Target, a bacterial YwqK family antitoxin: MKKVLILIVALSMISCGNNSKEIDLSLLENRSGTFYEKGMDKPFTGKVTAQYPDGQKMLESYWKDGKQEGKQIQYYKDGKPKIEGIFKDGKANGLIKVYDEFGKIIVQEEWRDGVKVKK

Starting antibody Fv (heavy chain HC and light chain LC, each numbered sequentially): VH: QVQLVQSGAEVKKPGASVKVSCKASGYIYINTIINWMRQAPGQGLEWMGWINIFTQIKTYADKFQGRVTFTLDTSISTAYMELSRLRSDDTAVYYCARSDTFISYFDYWGQGTLVTVSS VL: DVVMTQSPLSLPVTLGQPASISCRSSQSLQDSDGNNYVHWYLQKPGQSPQLLIYLDSRRFSGVPDRFSGSGSGTDFTLKISRVEAEDVGVYYCMQALEYPFTFGQGTKLEIK

A model of the two together, with the target as the first chain:
Amino acid sequence: MKKVLILIVALSMISCGNNSKEIDLSLLENRSGTFYEKGMDKPFTGKVTAQYPDGQKMLESYWKDGKQEGKQIQYYKDGKPKIEGIFKDGKANGLIKVYDEFGKIIVQEEWRDGVKVKK
Amino acid sequence: QVQLVQSGAEVKKPGASVKVSCKASGYIYINTIINWMRQAPGQGLEWMGWINIFTQIKTYADKFQGRVTFTLDTSISTAYMELSRLRSDDTAVYYCARSDTFISYFDYWGQGTLVTVSS
Amino acid sequence: DVVMTQSPLSLPVTLGQPASISCRSSQSLQDSDGNNYVHWYLQKPGQSPQLLIYLDSRRFSGVPDRFSGSGSGTDFTLKISRVEAEDVGVYYCMQALEYPFTFGQGTKLEIK
């Protein structure tokens, strides 16, 4: 019985690598613009997720040193993407896609350092 | 489901300050924006600015710069708008409303807070 | 600031008839993504505003299909194909391309 639980933990560690800590959004605290896991003294590095009340994925985001870093995806309740984006140092920095509830892209814009790239 | 509940009506004298609260219930996404609007009696809507309730980044409309302050109490999911040096023409219903950063439509609105400034 | 000018400001309509509300901006609201950053709201009597149309022509969830939006450049139109009693209120266009975000003056729709 107890040996089976250890195996499940090991599989989750293999899938995530060195920056693989994954926490729920409710455990993420903003301390003066830098984010920490509740009860911890180091800025958070890893994956943050959130779920709708029915257990469906709502949000998946990546963090480095207490700032958003890398991919972020928000979802509709049916599991379709709502917003996809790339972040660096807590700011939108790359391609941002916004989808309607039918899966069509309605906004696709390049962002740099938290602002839209103008043409 | 997201709801925005505002504090009750206030009566103030010229020169005073007022602080209106806007409590969010439901899910707070990382990029949830609270916008503040006002509507003088019998008049249209006027945008005052916004705050990101997760990051605390904020923007004020130039007209209100120096008189308005947006703050947060993240422990109770509440945004505040404080307007100082009140004048009689600040008499209005004040609204908070949710948006994202990318499209900026206001999908959920608070019920409004009447602020009356009279001598 | 971008100025949003609505017409008419007062719109009496017979039940079941179409209605059309115009909104003109002082500069183009089209962004590099091709979208027009204009949104339409309805404020029913005694209520907070509610979103009807976003990005010029997209109906918000739960909004009846008798509401439609269209436009280009600086000229935008909200249409109601058959006005119902529940459509009474003040309609606002808002631009969301540049700060400060700005609203039109409002169009009061009422039943004749």
């Amino acid at each position: 019985m107890k040996k089976v639980l250890i195996l499940i933990v090991a599989l989750s560690m293999i899938s995530c690598g060195n920056n693989s800590k994954e926490i729920d959004l409710s455990l993420l605290e903003n301390r003066s613009g830098t984010f920490y896991e509740k009860g911890m003294d180091k800025p958070f590095t890893g994956k943050v997720t959130a779920q709708y009340p029915d257990g469906q994925k709502m949000l998946e985001s990546y963090w480095k040193d207490g700032k958003q870093e890398g991919k972020q995806i928000q979802y509709y309740k049916d599991g379709k993407p709502k917003i996809e984006g790339i972040f660096k140092d807590g700011k939108a920095n790359g391609l941002i896609k916004v989808y309607d509830e039918f899966g069509k892209i309605i906004v696709q814009e390049e962002w740099r350092d938290g602002v839209k790239v103008k043409k | 489901q997201v709801q925005l509940v505002q504090s009750g009506a206030e009566v103030k004298k010229p020169g005073a300050s007022v602080k209106v609260s806007c409590k969010a219930s439901g899910y707070i996404y990382i990029n949830t924006i609270i916008n503040w609007m006002r509507q003088a009696p019998g008049q249209g809507l006027e945008w005052m600015g916004w705050i990101n309730i997760f990051t605390q980044i904020k923007t004020y409309a130039d007209k209100f710069q120096g008189r308005v302050t947006f703050t947060l109490d993240t422990s109770i999911s509440t945004a505040y708008m404080e307007l100082s040096r009140l004048r009689s023409d600040d008499t209005a219903v004040y609204y908070c409303a949710r948006s994202d950063t990318f499209i900026s439509y206001f999908d959920y609105w608070g019920q409004g807070t009447l602020v009356t400034v009279s001598s | 600031d971008v100025v949003m000018t609505q017409s008419p400001l007062s719109l009496p309509v017979t039940l079941g008839q179409p209605a059309s509300i115009s909104c003109r901006s002082s500069q183009s609201l089209q962004d590099s993504d091709g979208n027009n950053y204009v949104h339409w709201y309805l404020q029913k009597p005694g209520q907070s505003p509610q979103l009807l149309i976003y990005l010029d022509s997209r109906r918000f969830s739960g909004v009846p299909d008798r509401f439609s939006g269209s436009g280009s450049g600086t000229d935008f139109t909200l249409k109601i194909s058959r006005v119902e009693a529940e459509d009474v209120g003040v309609y606002y266009c808002m631009q969301a391309l540049e700060y400060p975000f700005t609203f039109g003056q409002g169009t009061k729709l009422e039943i004749k």

All structures and binding changes here come from a computational model's predictions, not from measurement.

Q: In CDR-L1, LC Asp33 lies against the target's like-charged Glu109, while framework LC Tyr54 grazes target Ile106. Would LC D33R + Y54W hurt the binder's predicted grip?

A: Yes, it is expected to weaken binding, so the starting design remains the parent. LC Arg33 rests on target Val107 and Gln108, and LC Trp54 on Ile106. However, LC Asp31 loses its salt bridge to target Lys116, and LC Ser32 leaves Lys119. Either larger side chain may displace the loop.

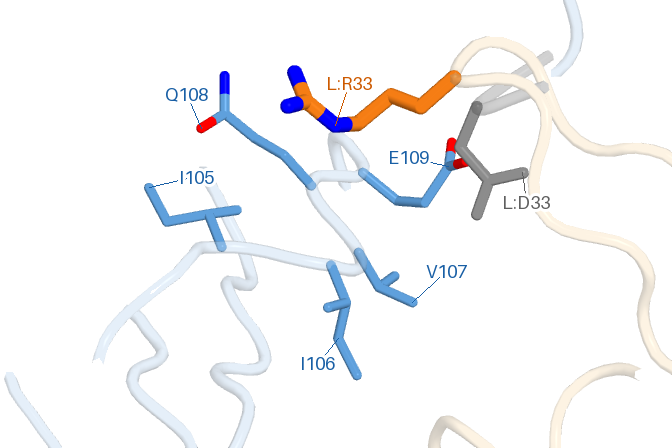
LC D33R, with the old side chain gray, the new one orange, and target Ile105 through Glu109 blue. Throughout, dashed lines are the polar contacts of just the one model drawn; some don't hold up in repeat predictions, and the text doesn't count them.

Q: HC Phe54 in CDR-H2 nestles among target Leu25, Leu28, Phe35 and Trp63, its backbone hydrogen-bonded to Asn30. LC Ser32 in CDR-L1 touches target Lys119. Is HC F54I + LC S32Y predicted to be stronger, weaker or unchanged?

A: Far weaker. The model cannot place this mutant reliably. Losing an aromatic ring from a hydrophobic cluster is a plausible cause, but the tyrosine could also contribute.

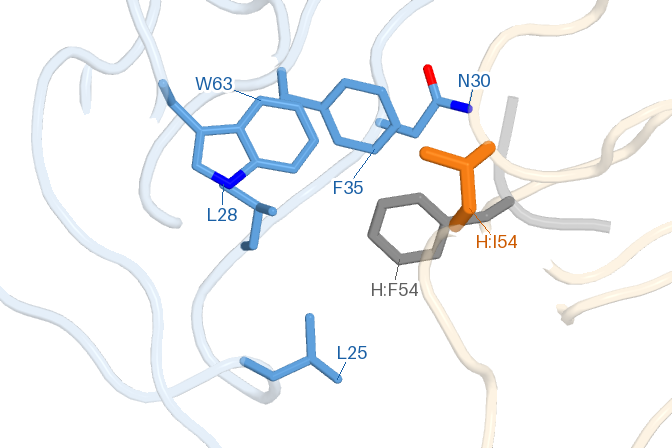
HC F54I beside target Leu25, Leu28, Asn30, Phe35 and Trp63.

Q: Before I order LC S32L alone, replacing the serine against target Lys119, does it hurt predicted binding?

A: Yes, modelled binding suffers. Leucine reaches both Lys118 and Lys119 on the target, so lost contact does not explain the result.

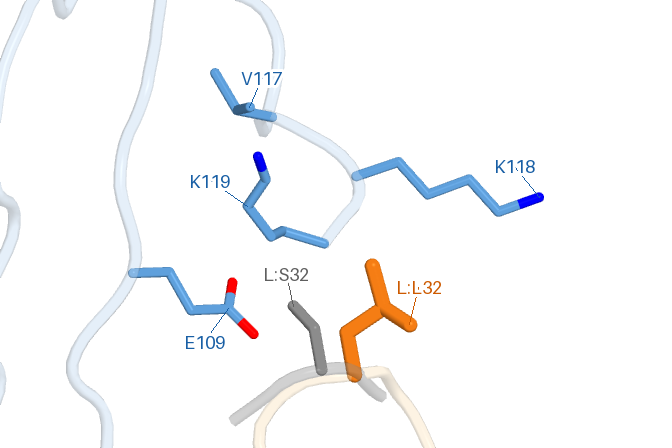
LC S32L beside target Glu109, Val117, Lys118 and Lys119.

Q: HC Ile30 in CDR-H1 contacts target Leu25, Leu59 and Trp63. LC Arg58 in CDR-L2 forms a salt bridge with target Asp100 and leans on Ile106. Would HC I30M + LC R58L loosen the predicted grip?

A: No, binding is expected to hold steady, and the parent stays. Methionine lies against target Gln68, Gln72 and Gln74, while leucine keeps Ile106 without the salt bridge. HC Phe54 loses target Leu25, but HC Ile53 and HC Thr74 gain hydrogen bonds to Asn30. Gains and losses may cancel.

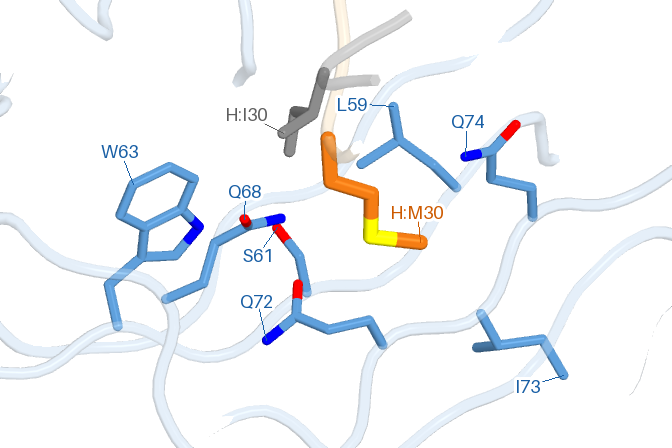
HC I30M beside target Leu59, Trp63, Gln68, Gln72 and Gln74.

Q: HC Thr101 in CDR-H3 rests on target Trp111. Sort HC T101L by predicted binding: stronger, weaker or no change.

A: No change, and the swap is left behind. Leucine meets the same tryptophan and nothing new, suggesting that extra hydrophobic bulk buys little here.

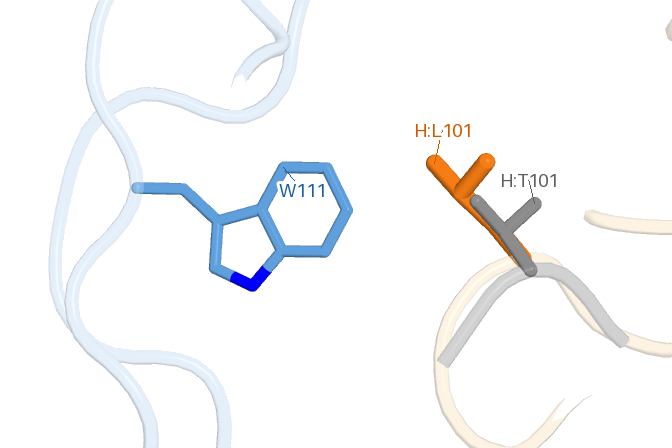
HC T101L beside target Trp111.

Q: HC Thr101 touches target Trp111, while LC Leu97 in CDR-L3 has no consistent partner. Before HC T101E + LC L97D goes on the order sheet, does it hurt predicted binding?

A: No, it helps in the model, and this mutant becomes the parent. LC Asp97 forms salt bridges with target Lys116 and Lys118, while HC Glu101 only brushes Trp111. LC Asp33 also gains a hydrogen bond to the backbone of target Gln108. Pairing an acid with two lysines is an appealing explanation, though neither swap is tested alone.

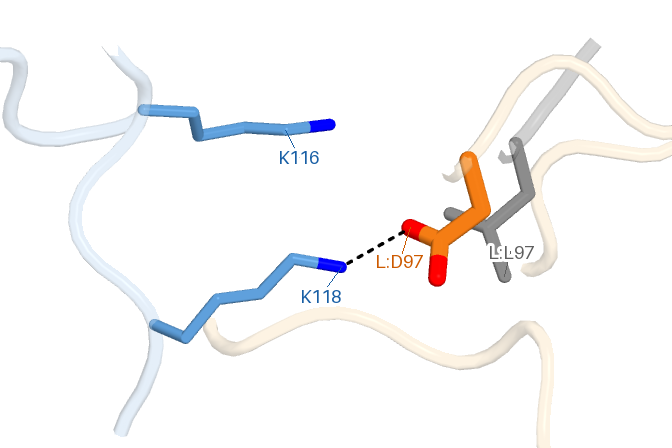
LC L97D beside target Lys116 and Lys118.

Q: LC Leu55 in CDR-L2 lightly touches target Ile106 and Val107. Would LC L55E hurt the predicted grip?

A: Yes, it is expected to weaken binding severely. No reliable bound structure emerges. One likely difficulty is that glutamate must shed water beside hydrophobic side chains that offer its charge nothing in return.

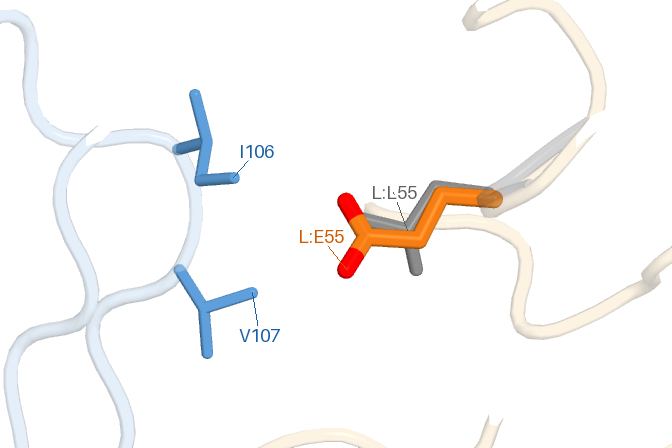
LC L55E overlaid on the parent's pose, beside target Ile106 and Val107.

Q: LC Asp31 in CDR-L1 forms a salt bridge with target Lys116 but also presses against Glu109. Where does the prediction put LC D31S: stronger, weaker or unchanged?

A: Stronger, and the swap is carried forward. Serine hydrogen-bonds to target Glu109. Farther away, HC Tyr29 picks up target Gln74 and HC Phe102 picks up Ala92. Turning repulsion between acids into a hydrogen bond apparently outweighs the lost salt bridge.

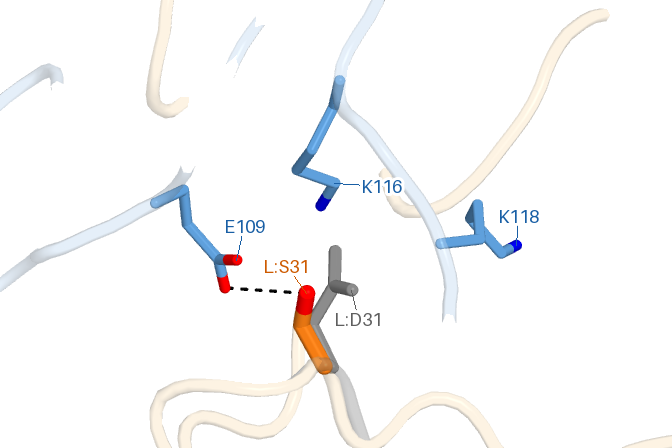
LC D31S beside target Glu109, Lys116 and Lys118.

Q: LC L55F puts a ring in place of the leucine skimming target Ile106 and Val107. Before I order it, does predicted binding suffer?

A: Yes, greatly. Phenylalanine settles on target Val107, and HC Ile103 loses that contact. Despite some gains elsewhere, HC Phe102 also loses target Ile83 and HC Phe54 loses Trp63. The ring may shift the whole binder. Together with the glutamate result, this suggests that both shape and nonpolar character matter here.

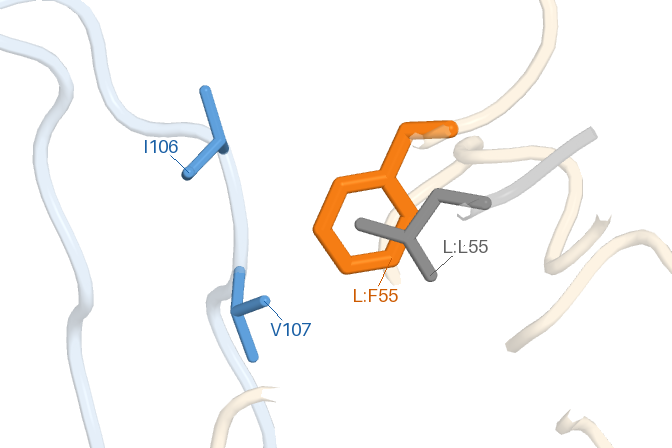
LC L55F beside target Ile106 and Val107.

Q: LC Asp33 hydrogen-bonds with target Gln108 and Glu109, with its charge close to the latter's. Would LC D33G weaken the predicted grip?

A: No, it is expected to improve it, giving a new parent. Glycine keeps the backbone hydrogen bond to target Glu109, and LC Tyr37 gains a bond to that glutamate, although LC Ser32 and LC Asn35 each lose a hydrogen bond. Removing the acid without adding bulk probably helps, since the earlier mutant with arginine here also removes it but fares worse.

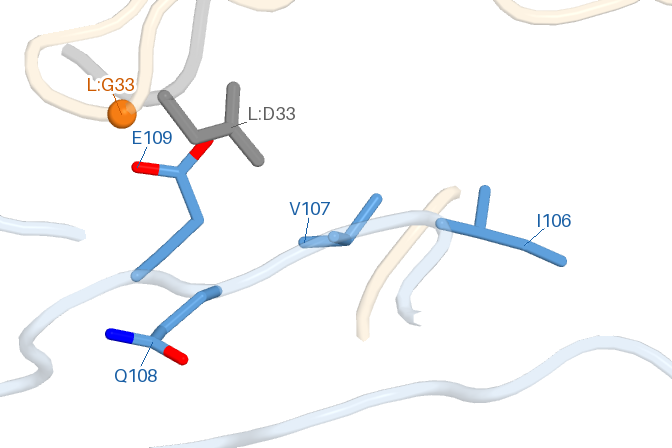
LC D33G beside target Ile106 through Glu109.

Q: HC Phe102 in CDR-H3 sits against target Ile83, Ile96 and Trp111. Sort HC F102H into a predicted bin: stronger binder, weaker binder or no change.

A: Weaker binder, by the model. Histidine retains target Ile96 and Trp111 but loses Ile83. Its smaller, more polar ring seems a poorer match for this greasy patch.

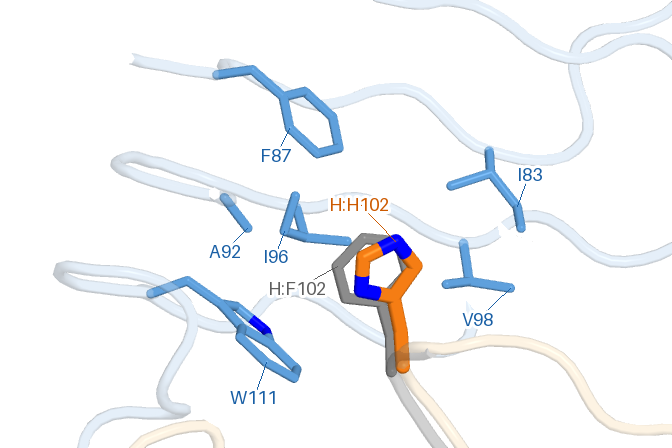
HC F102H beside target Ile83, Phe87, Ile96 and Trp111.

Q: LC Ser32 touches target Lys119, and LC Asp97 pairs with Lys116 and Lys118. Before I order LC S32L + D97L, does it hurt predicted binding?

A: No, it is essentially neutral, and the parent stands. LC Leu32 spans target Val117, Lys118 and Lys119, while LC Leu97 gives up both salt bridges. The added packing may compensate, but LC S32L alone is unfavorable in the starting design, so the bridges may simply matter less than they appear to.

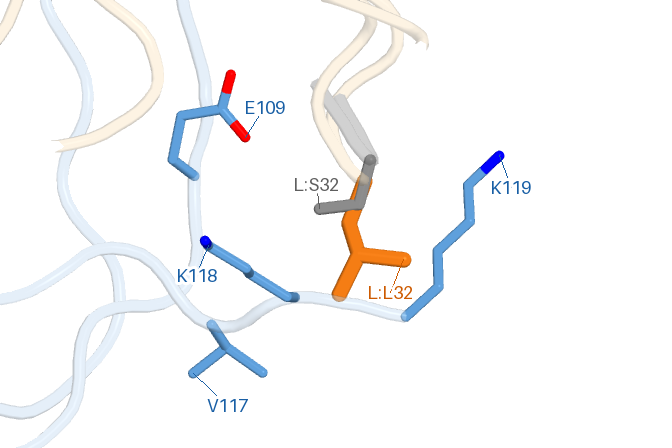
LC S32L beside target Glu109 and Val117 through Lys119.

Q: Would LC S32H, replacing that same serine against target Lys119, hurt the predicted grip?

A: No, computed binding holds steady, and serine stays. Histidine only skims target Glu109, Val117 and Lys119, while LC Ser31 gains contact with Lys116. The ring seems to find no firm partner.

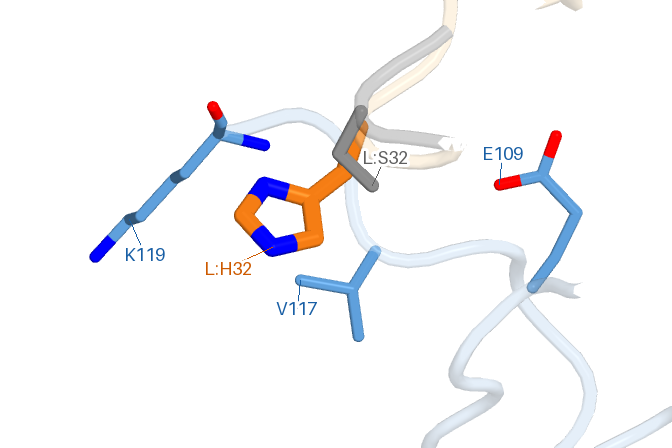
LC S32H beside target Glu109, Val117 and Lys119.

Q: HC Tyr27 in CDR-H1 has no lasting target contact in this parent. LC Tyr37 in CDR-L1 hydrogen-bonds to target Glu109 and leans on Lys116. Is HC Y27Q + LC Y37N predicted to be stronger, weaker or unchanged?

A: Weaker. HC Gln27 meets target Met58, but LC Asn37 scarcely reaches Glu109 or Lys116. LC Gly33 loses its bond to target Glu109, and LC Asp97 its bridge to Lys116. Shortening LC residue 37 may loosen this network, though the HC swap cannot be cleared of blame.

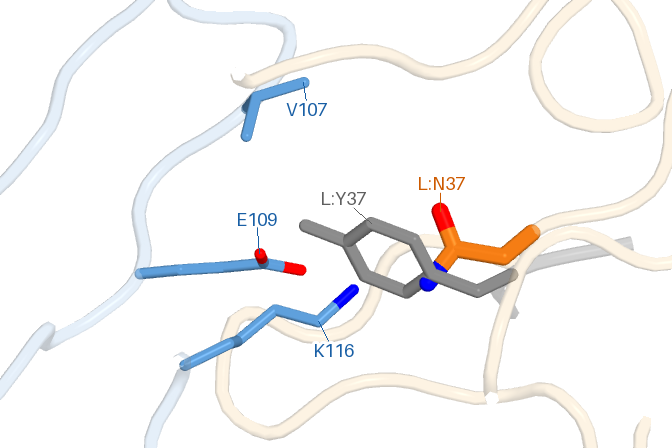
LC Y37N beside target Val107, Glu109 and Lys116.

Q: LC Asn35 in CDR-L1 makes only glancing contact with target Ile106 through Glu109. Before LC N35F goes on order, does it hurt predicted binding?

A: No, it makes little difference and is not kept. Phenylalanine lies along target Ile106, Val107 and Gln108. The contacts do not reveal why this closer packing brings no benefit.

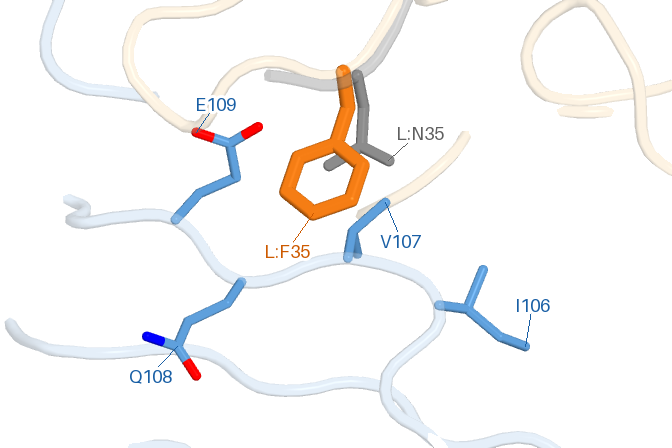
LC N35F beside target Ile106 through Glu109.

Q: LC Tyr37 touches target Lys116 and hydrogen-bonds to Glu109. Would LC Y37W loosen the predicted grip?

A: No, binding is expected to stay level, and tyrosine remains. Tryptophan loses the hydrogen bond but covers target Val107, Glu109 and Lys116, while LC Asn35 and LC Asp97 gain hydrogen bonds. Either large aromatic seems able to fill this space.

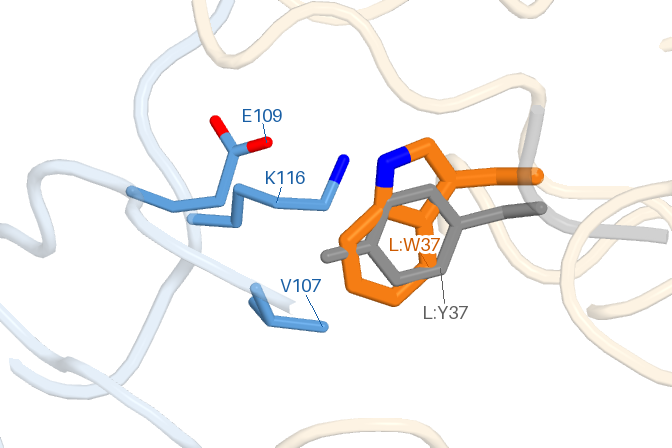
LC Y37W beside target Val107, Glu109 and Lys116.

Q: HC Tyr29 in CDR-H1 rests on target Met58. Sort HC Y29D by predicted binding: stronger, weaker or no change.

A: No change, so the parent is retained. Aspartate just reaches target Gln74 and Lys82, and HC Phe54 loses Leu28. The tyrosine's contact probably contributes little.

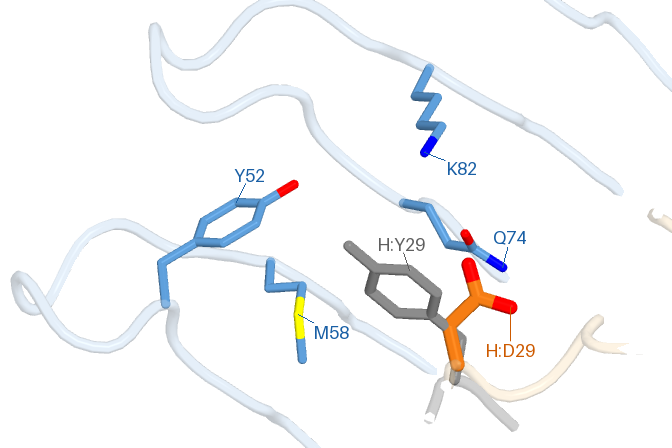
HC Y29D beside target Tyr52, Met58, Gln74 and Lys82.

The best design carries HC T101E + LC D31S + LC D33G + LC L97D and is predicted to bind far better than the start, with a confidently modelled interface: VH: QVQLVQSGAEVKKPGASVKVSCKASGYIYINTIINWMRQAPGQGLEWMGWINIFTQIKTYADKFQGRVTFTLDTSISTAYMELSRLRSDDTAVYYCARSDEFISYFDYWGQGTLVTVSS VL: DVVMTQSPLSLPVTLGQPASISCRSSQSLQSSGGNNYVHWYLQKPGQSPQLLIYLDSRRFSGVPDRFSGSGSGTDFTLKISRVEAEDVGVYYCMQADEYPFTFGQGTKLEIK

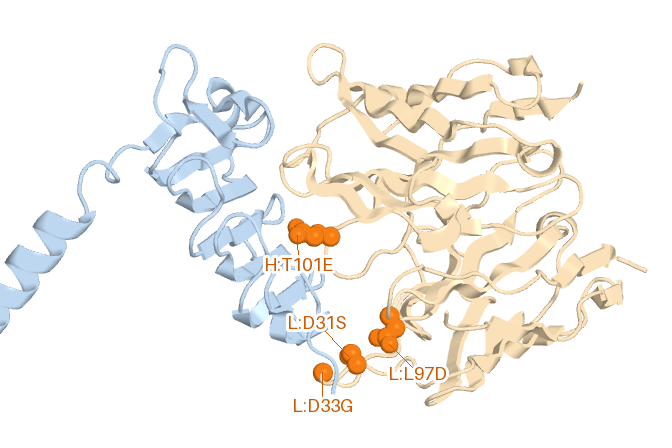
The final complex, with the target pale blue, the binder pale orange and the changed side chains as orange spheres.

The predictions favor a binder that covers this target's hydrophobic patches and respects its charges. HC Phe102 suits target Ile83, Ile96 and Trp111 better than histidine does, with HC Ile103 alongside on Val98 and Val107. HC Phe54 fills the cluster around target Phe35 and Trp63 and looks worth keeping, although it is never changed alone. LC Leu55, beside target Val107, is strongly preferred over an acid or a phenyl ring.

Around target Glu109, the predictions favor small, uncharged residues at LC 31 and 33 and a large aromatic at LC 37. An acid at LC 97 complements target Lys116 and Lys118, though its own contribution is uncertain. They argue against crowding Glu109 with acids, and they give no reward for extra bulk at LC 32, LC 35 or HC 101, even where it adds contact.